A surface crowded with charged side chains is hard to bind, because each group that an antibody covers gives up water and needs something in return. The target here, a homing endonuclease associated repeat-containing protein from Phenylobacterium, presented such a site, with acidic, basic and a few nonpolar residues spread over helices and loops. All structures and outcomes below were computed predictions, and none was measured.

Target sequence: MTDRPRHRTATDDELLEDLRRLLDEHGKLTMSLIEASPITRSPNTYVRRFGSLTAAYARIGYKMSERQCAAAARFRRPQRNG

Starting antibody Fv: VH: QVQLQQPGTDLVKPGASVKLSCKASGYTFTNYYIHWVKQRPGQGLEWIGNIFPDDDDINQNEKFKNKATLTVDKSSSTAYMHLSSLTSEDSAVYYCAITRNGISYWGQGTTLTVSS VL: DIVMTQSQKFMSTSVGDRVSVTCKASQNVINRLAWYQQKPGQSPKALIYSASSRQSGVPDRFTGSGSGTDFTLTISDVQSEDLTEYFCEQYFSTPYTFGGGTKLEIK

Here is the predicted structure of the unmutated complex.
Amino acid sequence: MTDRPRHRTATDDELLEDLRRLLDEHGKLTMSLIEASPITRSPNTYVRRFGSLTAAYARIGYKMSERQCAAAARFRRPQRNG
Amino acid sequence: QVQLQQPGTDLVKPGASVKLSCKASGYTFTNYYIHWVKQRPGQGLEWIGNIFPDDDDINQNEKFKNKATLTVDKSSSTAYMHLSSLTSEDSAVYYCAITRNGISYWGQGTTLTVSS
Amino acid sequence: DIVMTQSQKFMSTSVGDRVSVTCKASQNVINRLAWYQQKPGQSPKALIYSASSRQSGVPDRFTGSGSGTDFTLTISDVQSEDLTEYFCEQYFSTPYTFGGGTKLEIK
Repeated sequence: MTDRPRHRTATDDELLEDLRRLLDEHGKLTMSLIEASPITRSPNTYVRRFGSLTAAYARIGYKMSERQCAAAARFRRPQRNG
Repeated sequence: QVQLQQPGTDLVKPGASVKLSCKASGYTFTNYYIHWVKQRPGQGLEWIGNIFPDDDDINQNEKFKNKATLTVDKSSSTAYMHLSSLTSEDSAVYYCAITRNGISYWGQGTTLTVSS
Repeated sequence: DIVMTQSQKFMSTSVGDRVSVTCKASQNVINRLAWYQQKPGQSPKALIYSASSRQSGVPDRFTGSGSGTDFTLTISDVQSEDLTEYFCEQYFSTPYTFGGGTKLEIK
């Protein structure tokens, strides 16, 4: 067991790998799963680092269901991606 | 430990409906898909569909679109499958199952007999 | 739908032998392939997930191999309790689908 680095900021790759592990466990990703997870940082961390949860999901190849997309659309407007 | 409890048998008449239950324990019910699978005697297994209890997100085999309706009751950690307009073709064992990190756990199945 | 084919419905073997059950997917399922054992009157028992990963409590005489479209369950040192039915399942895309099963019988 290693403690290092204990207090460093997680890298993008570490954040994404944690998200992949969560996806493998549940077969689905939601804000609630990420928030409750002991292995991931908070949803806000992913939004800050990747621009949105959807952007973080894209990095690991996860596509939301139609139901998830409909729920997300009620709270967000499409963003331009460059 | 993960357990999925299903009633052992149900006997119904053609044309009726039935609601099969699957009571879950030993894990966080809302956080995993529950799958339903049909097995007729001497035949293979057919995946009916699944439901994610937290948000009622459903994936369903088109073959069962007009036959089976999947629901959950989060307060009792119980999944339900409603089968309508029963015929002899619906006589089968019906299983519920979950998968956690690739590992699957199955109920013991409910044997449904549709007989006049 | 992805069709899962187990070309041999019956296979004869003897206790102590090595036997291989095959499963072919009609499309690439990568490694999203599971193997199940089912004894008469019982629910399926999961043996292998992710094509080659053994589920907890499954004896190491059960080995899964393959990827893509061609998969094999190998049982080394067959025991009398292994003389039952095996089937594969793809869980790559919905609807998930099962092979038709292979029954192992005493020679």

Binder residues carry the prefix H: or L: for the heavy or light chain and are numbered sequentially along each, while target residues have no prefix. Each variant was made from, and compared with, the best design so far, called the incumbent.

The first replacement, L:Arg32Phe, altered a CDR-L1 residue that only grazed Asp24. The modelled interface improved, and the variant became the incumbent. The ring lay against Arg20, Leu23 and Gly61. L:Asn31 and L:Ser50 gained hydrogen bonds to Arg20, and the backbones of H:Gly102 and Asp24 paired, although H:Asn31 lost contact with Leu33. Phenylalanine probably covered a nonpolar patch while removing a positive charge from the neighbourhood of Arg20.

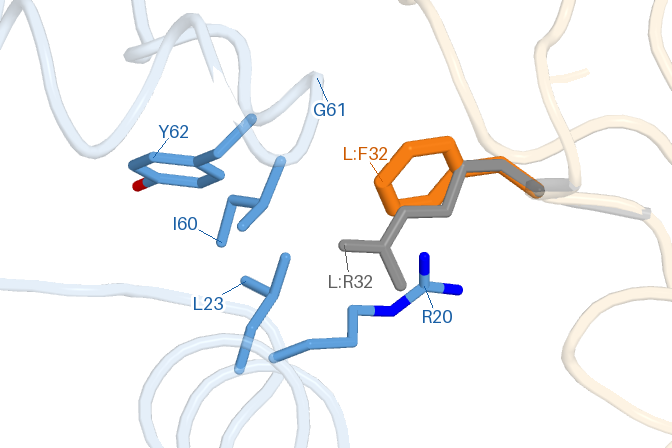
L:Arg32Phe beside Arg20, Leu23 and Gly61, with the old binder laid onto the new pose, the old side chain gray, the new one orange and target residues blue. The close-ups each come from a single predicted structure, whose polar contacts are dashed; the text follows the consensus of the predictions, so the two can differ.

In H:Asn31Leu/H:Asn101Gly, the first asparagine, in CDR-H1, had bonded through its backbone to His26. The second, in CDR-H3, had rested against Glu25 and made backbone hydrogen bonds to it. The pair was predicted to boost binding and was kept. Both positions retained their backbone bonds, while leucine added packing against His26 and glycine gave up that against Glu25. A more flexible CDR-H3 may have fitted with less strain, but this variant alone could not apportion the credit.

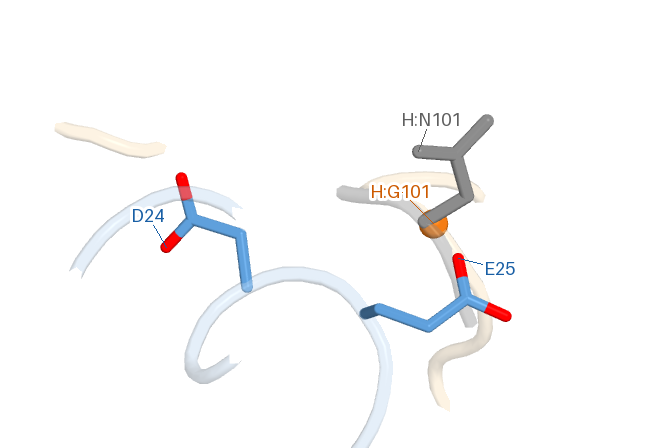
H:Asn101Gly beside Asp24 and Glu25.

H:Asn59His/L:Ser93Gln changed a CDR-H2 residue lightly touching Ser65 and Glu66, and a CDR-L3 residue brushing Lys63. Predicted binding was reduced, so the incumbent stood. Histidine settled against Ser65, and glutamine remained marginal at Lys63. These contacts did not explain the decline.

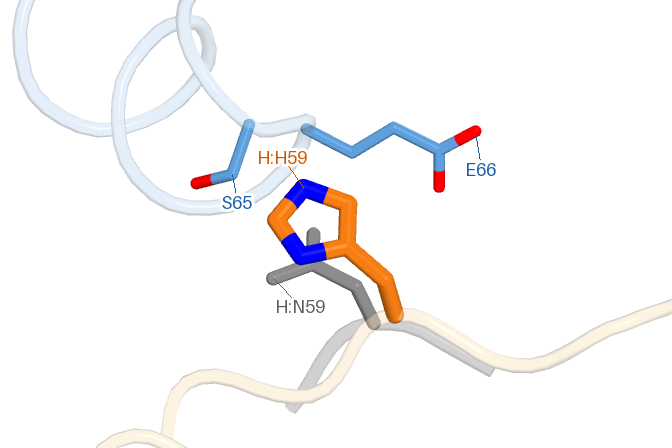
H:Asn59His beside Ser65 and Glu66.

Two aromatic residues were exchanged in H:Tyr32His/H:Phe52Gln. The CDR-H1 tyrosine had hydrogen-bonded to Glu25 and leaned on both it and His26, while the CDR-H2 phenylalanine had lain against Lys28. The variant was expected to be a much weaker binder and was discarded. It could not be placed reliably on the target. Smaller polar side chains may have sacrificed packing, such as that of a ring along the hydrocarbon stem of lysine, but either replacement could have been responsible.

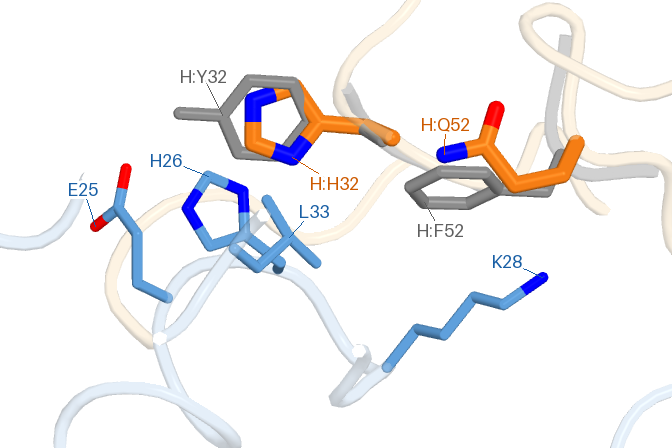
H:Tyr32His/H:Phe52Gln laid onto the earlier pose, with Glu25, His26, Lys28 and Leu33.

H:Gly101Glu/L:Asn31Tyr replaced the glycine whose backbone held Glu25 and the CDR-L1 asparagine bonded to Arg20. The modelled interface deteriorated, and neither change was kept. Tyrosine bonded to Arg20 and the backbone of Ile60, and L:Ser93 gained a bond to Lys63. However, the new glutamate lay close to the like charge of Glu25, backbone pairing with Asp24 and Glu25 disappeared, and L:Phe32 and L:Ser50 lost hold of Arg20. Repulsion was a plausible cause, though the tyrosine may have contributed.

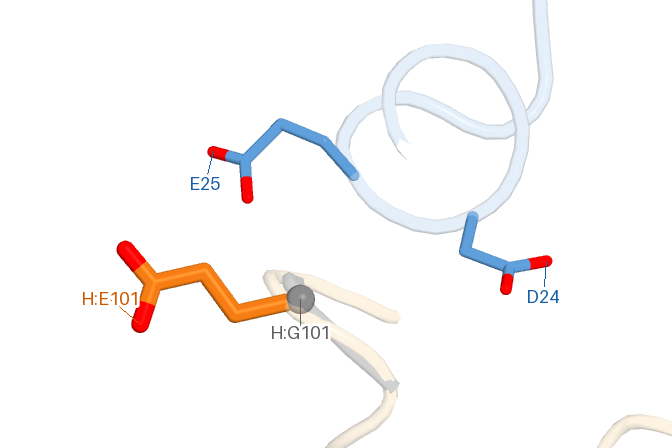
H:Gly101Glu beside Asp24 and Glu25.

The single replacement L:Asn31Arg removed the same hydrogen-bond partner of Arg20. Predicted binding was essentially unchanged, and the incumbent stayed. Arginine found no lasting contact, and those of L:Phe32 and L:Ser50 with Arg20 also lapsed. The network around Arg20 therefore seemed to contribute little, perhaps because water could serve that side chain about as well.

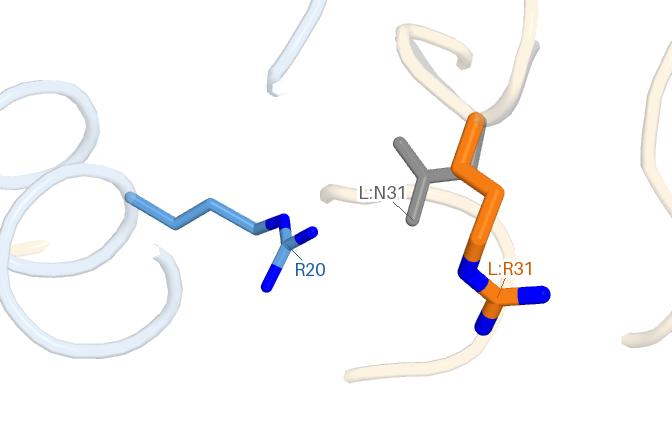
L:Asn31Arg beside Arg20.

L:Asn31Arg/L:Phe32Ser repeated that change and also replaced the ring covering Arg20, Leu23 and Gly61. The combination was predicted to be very harmful and was dropped. Neither new residue engaged the target steadily, L:Ser50 lost Arg20, and L:Phe92 lost Lys63. Since the arginine alone had been tolerated, the damage pointed to serine, presumably too small and polar to cover the patch.

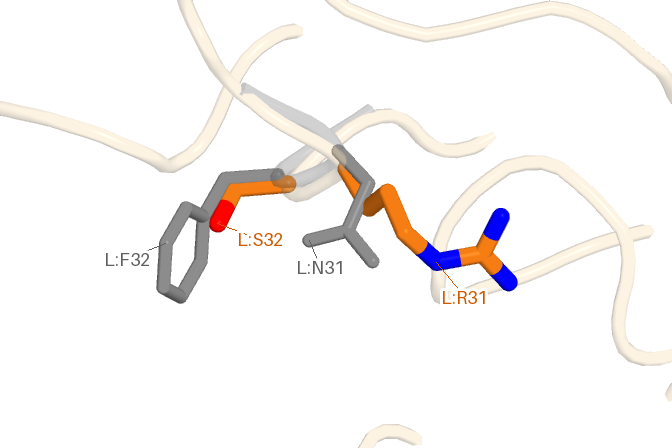
L:Asn31Arg/L:Phe32Ser, with the old binder laid onto the new pose.

H:Asp55Ala/L:Phe32Trp enlarged that same ring and removed a CDR-H2 aspartate that had formed a salt bridge with Lys28 and a backbone hydrogen bond to Arg67. Predicted binding fell sharply, leaving the incumbent in place. No dependable bound arrangement emerged. The missing charge, the bulk of tryptophan or both could have accounted for this.

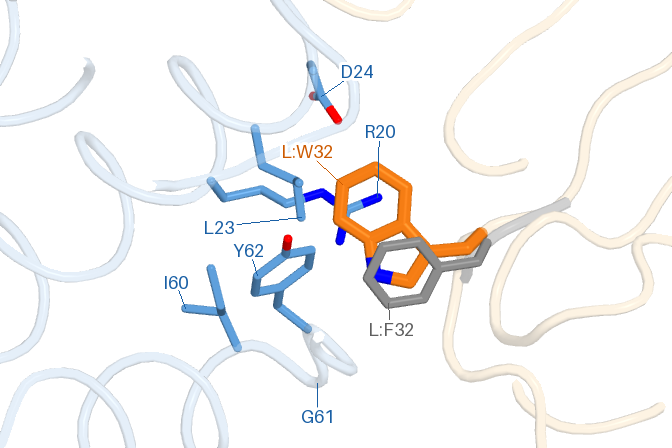
L:Phe32Trp laid onto the earlier pose, near Arg20, Leu23, Asp24 and Gly61.

In H:Asp55Thr/L:Tyr91Phe, the partner of Lys28 became a neutral polar residue, and a CDR-L3 tyrosine that skimmed Arg20 lost its hydroxyl. This pair was predicted to diminish binding greatly and was set aside. Its position on the target was uncertain. The lost salt bridge was the likelier cause, given how little the tyrosine had touched, but the two effects were not separated.

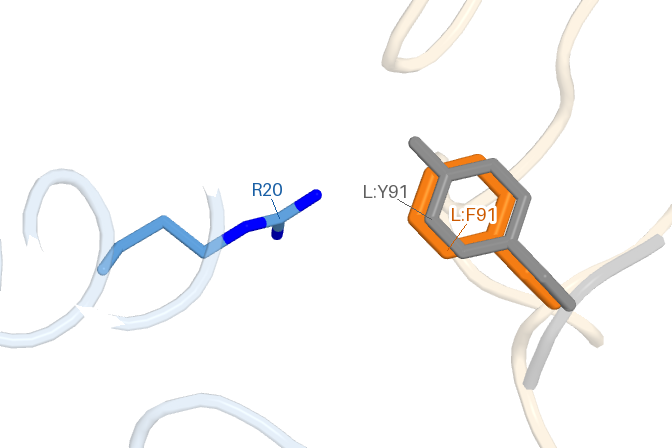
L:Tyr91Phe laid onto the earlier pose, near Arg20.

H:Leu31Asn restored the starting residue where leucine had rested against His26. The reversion was predicted to be harmless but offered no gain, so leucine stayed. Asparagine kept the backbone bond to His26 without the packing. By inference, the earlier benefit of H:Asn31Leu/H:Asn101Gly had come mainly from the glycine.

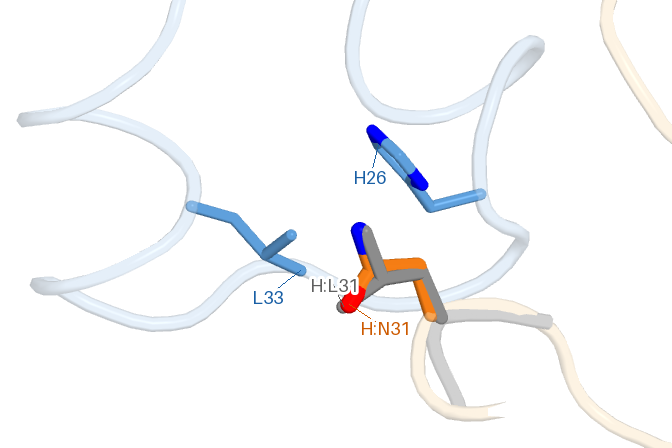
H:Leu31Asn beside His26 and Leu33.

H:Asp55Val changed only the aspartate that engaged Lys28 and Arg67. The result was expected to be a far weaker binder and was rejected. Its contacts could not be assigned with confidence. Alanine, threonine and valine differ in size and polarity, but all lack the carboxylate, so loss of the salt bridge offered one explanation for all three variants.

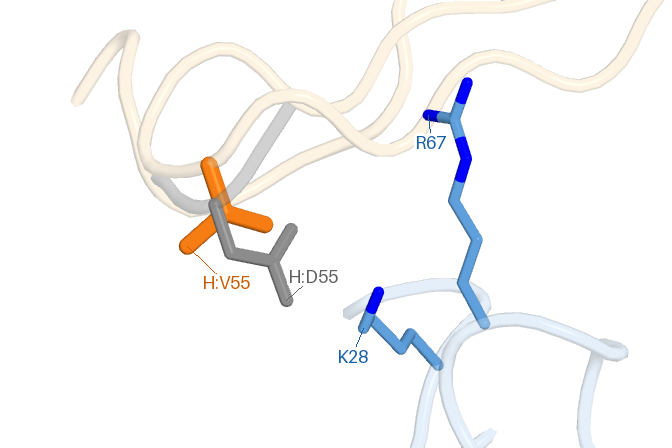
H:Asp55Val beside Lys28 and Arg67.

H:Phe52Asp/H:Arg100His exchanged the ring against Lys28 for an acid and replaced a CDR-H3 arginine that scarcely reached Glu25. Predicted binding was greatly reduced, and the incumbent was retained. The complex could not be modelled convincingly. Both variants lacking H:Phe52 had now fared badly, suggesting that Lys28, already paired with H:Asp55 and H:Asp57, was better served by nonpolar cover, although each variant carried a second change.

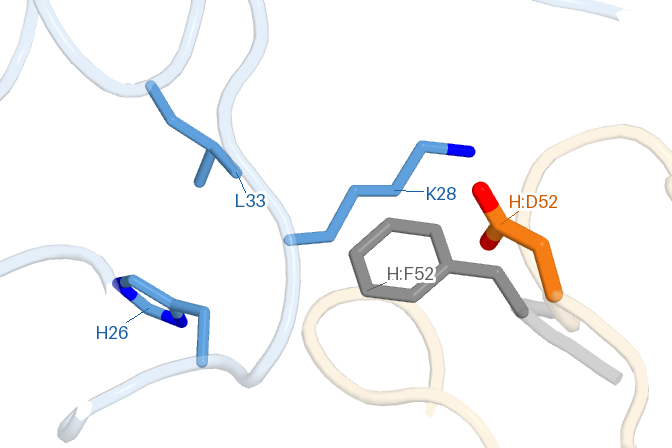
H:Phe52Asp laid onto the earlier pose, with His26, Lys28 and Leu33.

L:Phe32Tyr added one hydroxyl to the ring seated on Arg20, Leu23 and Gly61. The modelled interface deteriorated severely, so phenylalanine stayed. The binder shifted, tyrosine held no steady contact, and hydrogen bonds from H:Gly101 to Glu25, H:Gly102 to Asp24 and L:Asn31 to Arg20 were lost. The patch probably offered neither room nor a partner for the hydroxyl.

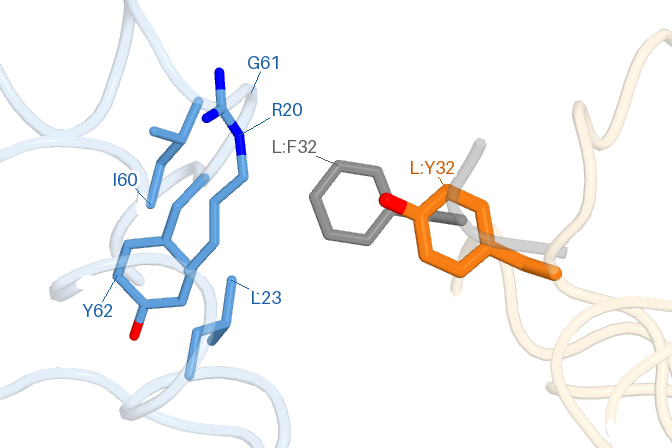
L:Phe32Tyr with Arg20, Leu23, Ile60, Gly61 and Tyr62.

H:Tyr32Asn/L:Tyr49Ser replaced the tyrosine contacting Glu25 and His26, together with a framework tyrosine lying against Asp24. The pair was predicted to be helpful and was carried forward. Asparagine bonded to the backbone of Glu25, while serine made no persistent contact. H:Arg100 gained a salt bridge with Glu25, and H:Gly101 switched its backbone pairing from Glu25 to Asp24. Smaller side chains may have let CDR-H3 settle against these acids, though neither replacement was tested alone.

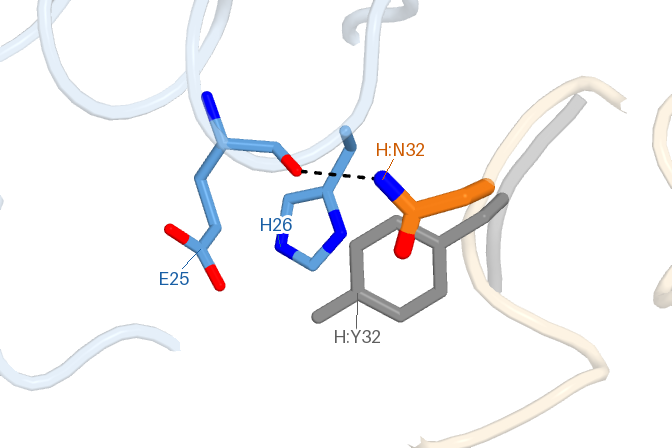
H:Tyr32Asn beside Glu25 and His26.

H:Leu31Asn/L:Ser50Leu changed the leucine against His26 and the CDR-L2 serine bonded to Arg20. It was predicted to diminish binding markedly and was not adopted. No trustworthy placement was found. The reversion had been tolerated in the previous incumbent, so suspicion fell on L:Leu50. Because the serine's bond had earlier been lost without penalty, crowding of a polar surface seemed likelier than the missing bond to be the cause.

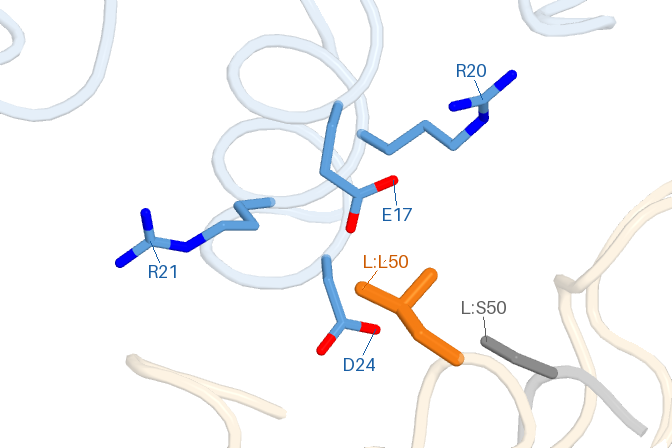
L:Ser50Leu beside Glu17, Arg20, Arg21 and Asp24.

The best design overall carried H:Asn31Leu/H:Tyr32Asn/H:Asn101Gly/L:Arg32Phe/L:Tyr49Ser. Its interface was modelled with confidence, and it was expected to be a much stronger binder than the starting antibody.

Final design: VH: QVQLQQPGTDLVKPGASVKLSCKASGYTFTLNYIHWVKQRPGQGLEWIGNIFPDDDDINQNEKFKNKATLTVDKSSSTAYMHLSSLTSEDSAVYYCAITRGGISYWGQGTTLTVSS VL: DIVMTQSQKFMSTSVGDRVSVTCKASQNVINFLAWYQQKPGQSPKALISSASSRQSGVPDRFTGSGSGTDFTLTISDVQSEDLTEYFCEQYFSTPYTFGGGTKLEIK

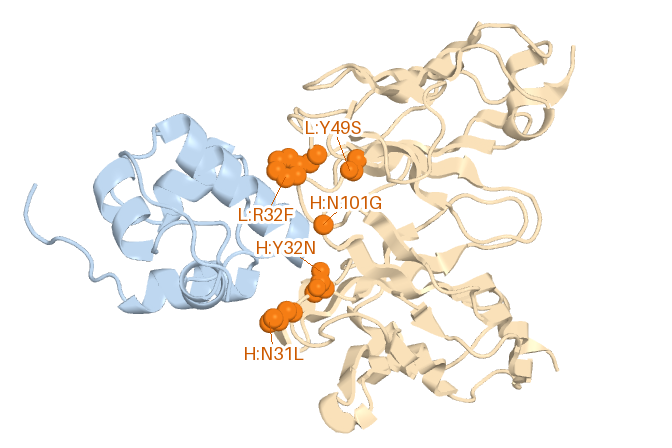
The final complex, with the target pale blue, the binder pale orange and side chains that differ from the start as orange spheres.

The predictions favored a binder with two anchors. One was L:Phe32, a plain aromatic ring over Arg20, Leu23 and Gly61. The other surrounded Lys28 with the acids H:Asp55 and H:Asp57 and the rings of H:Tyr33 and H:Phe52, although only H:Asp55 in this group was tested alone. Along Asp24 and Glu25, they favored glycine at H:101 for a close backbone approach and, as a pair, small polar residues at H:32 and L:49, with H:Arg100 supplying the opposite charge. Positions H:31 and L:31 were more forgiving. The choices to avoid were serine or tyrosine at L:32 and loss of the acid at H:55, and, less certainly, a polar residue at H:52, an acid at H:101 and a bulky nonpolar side chain at L:50.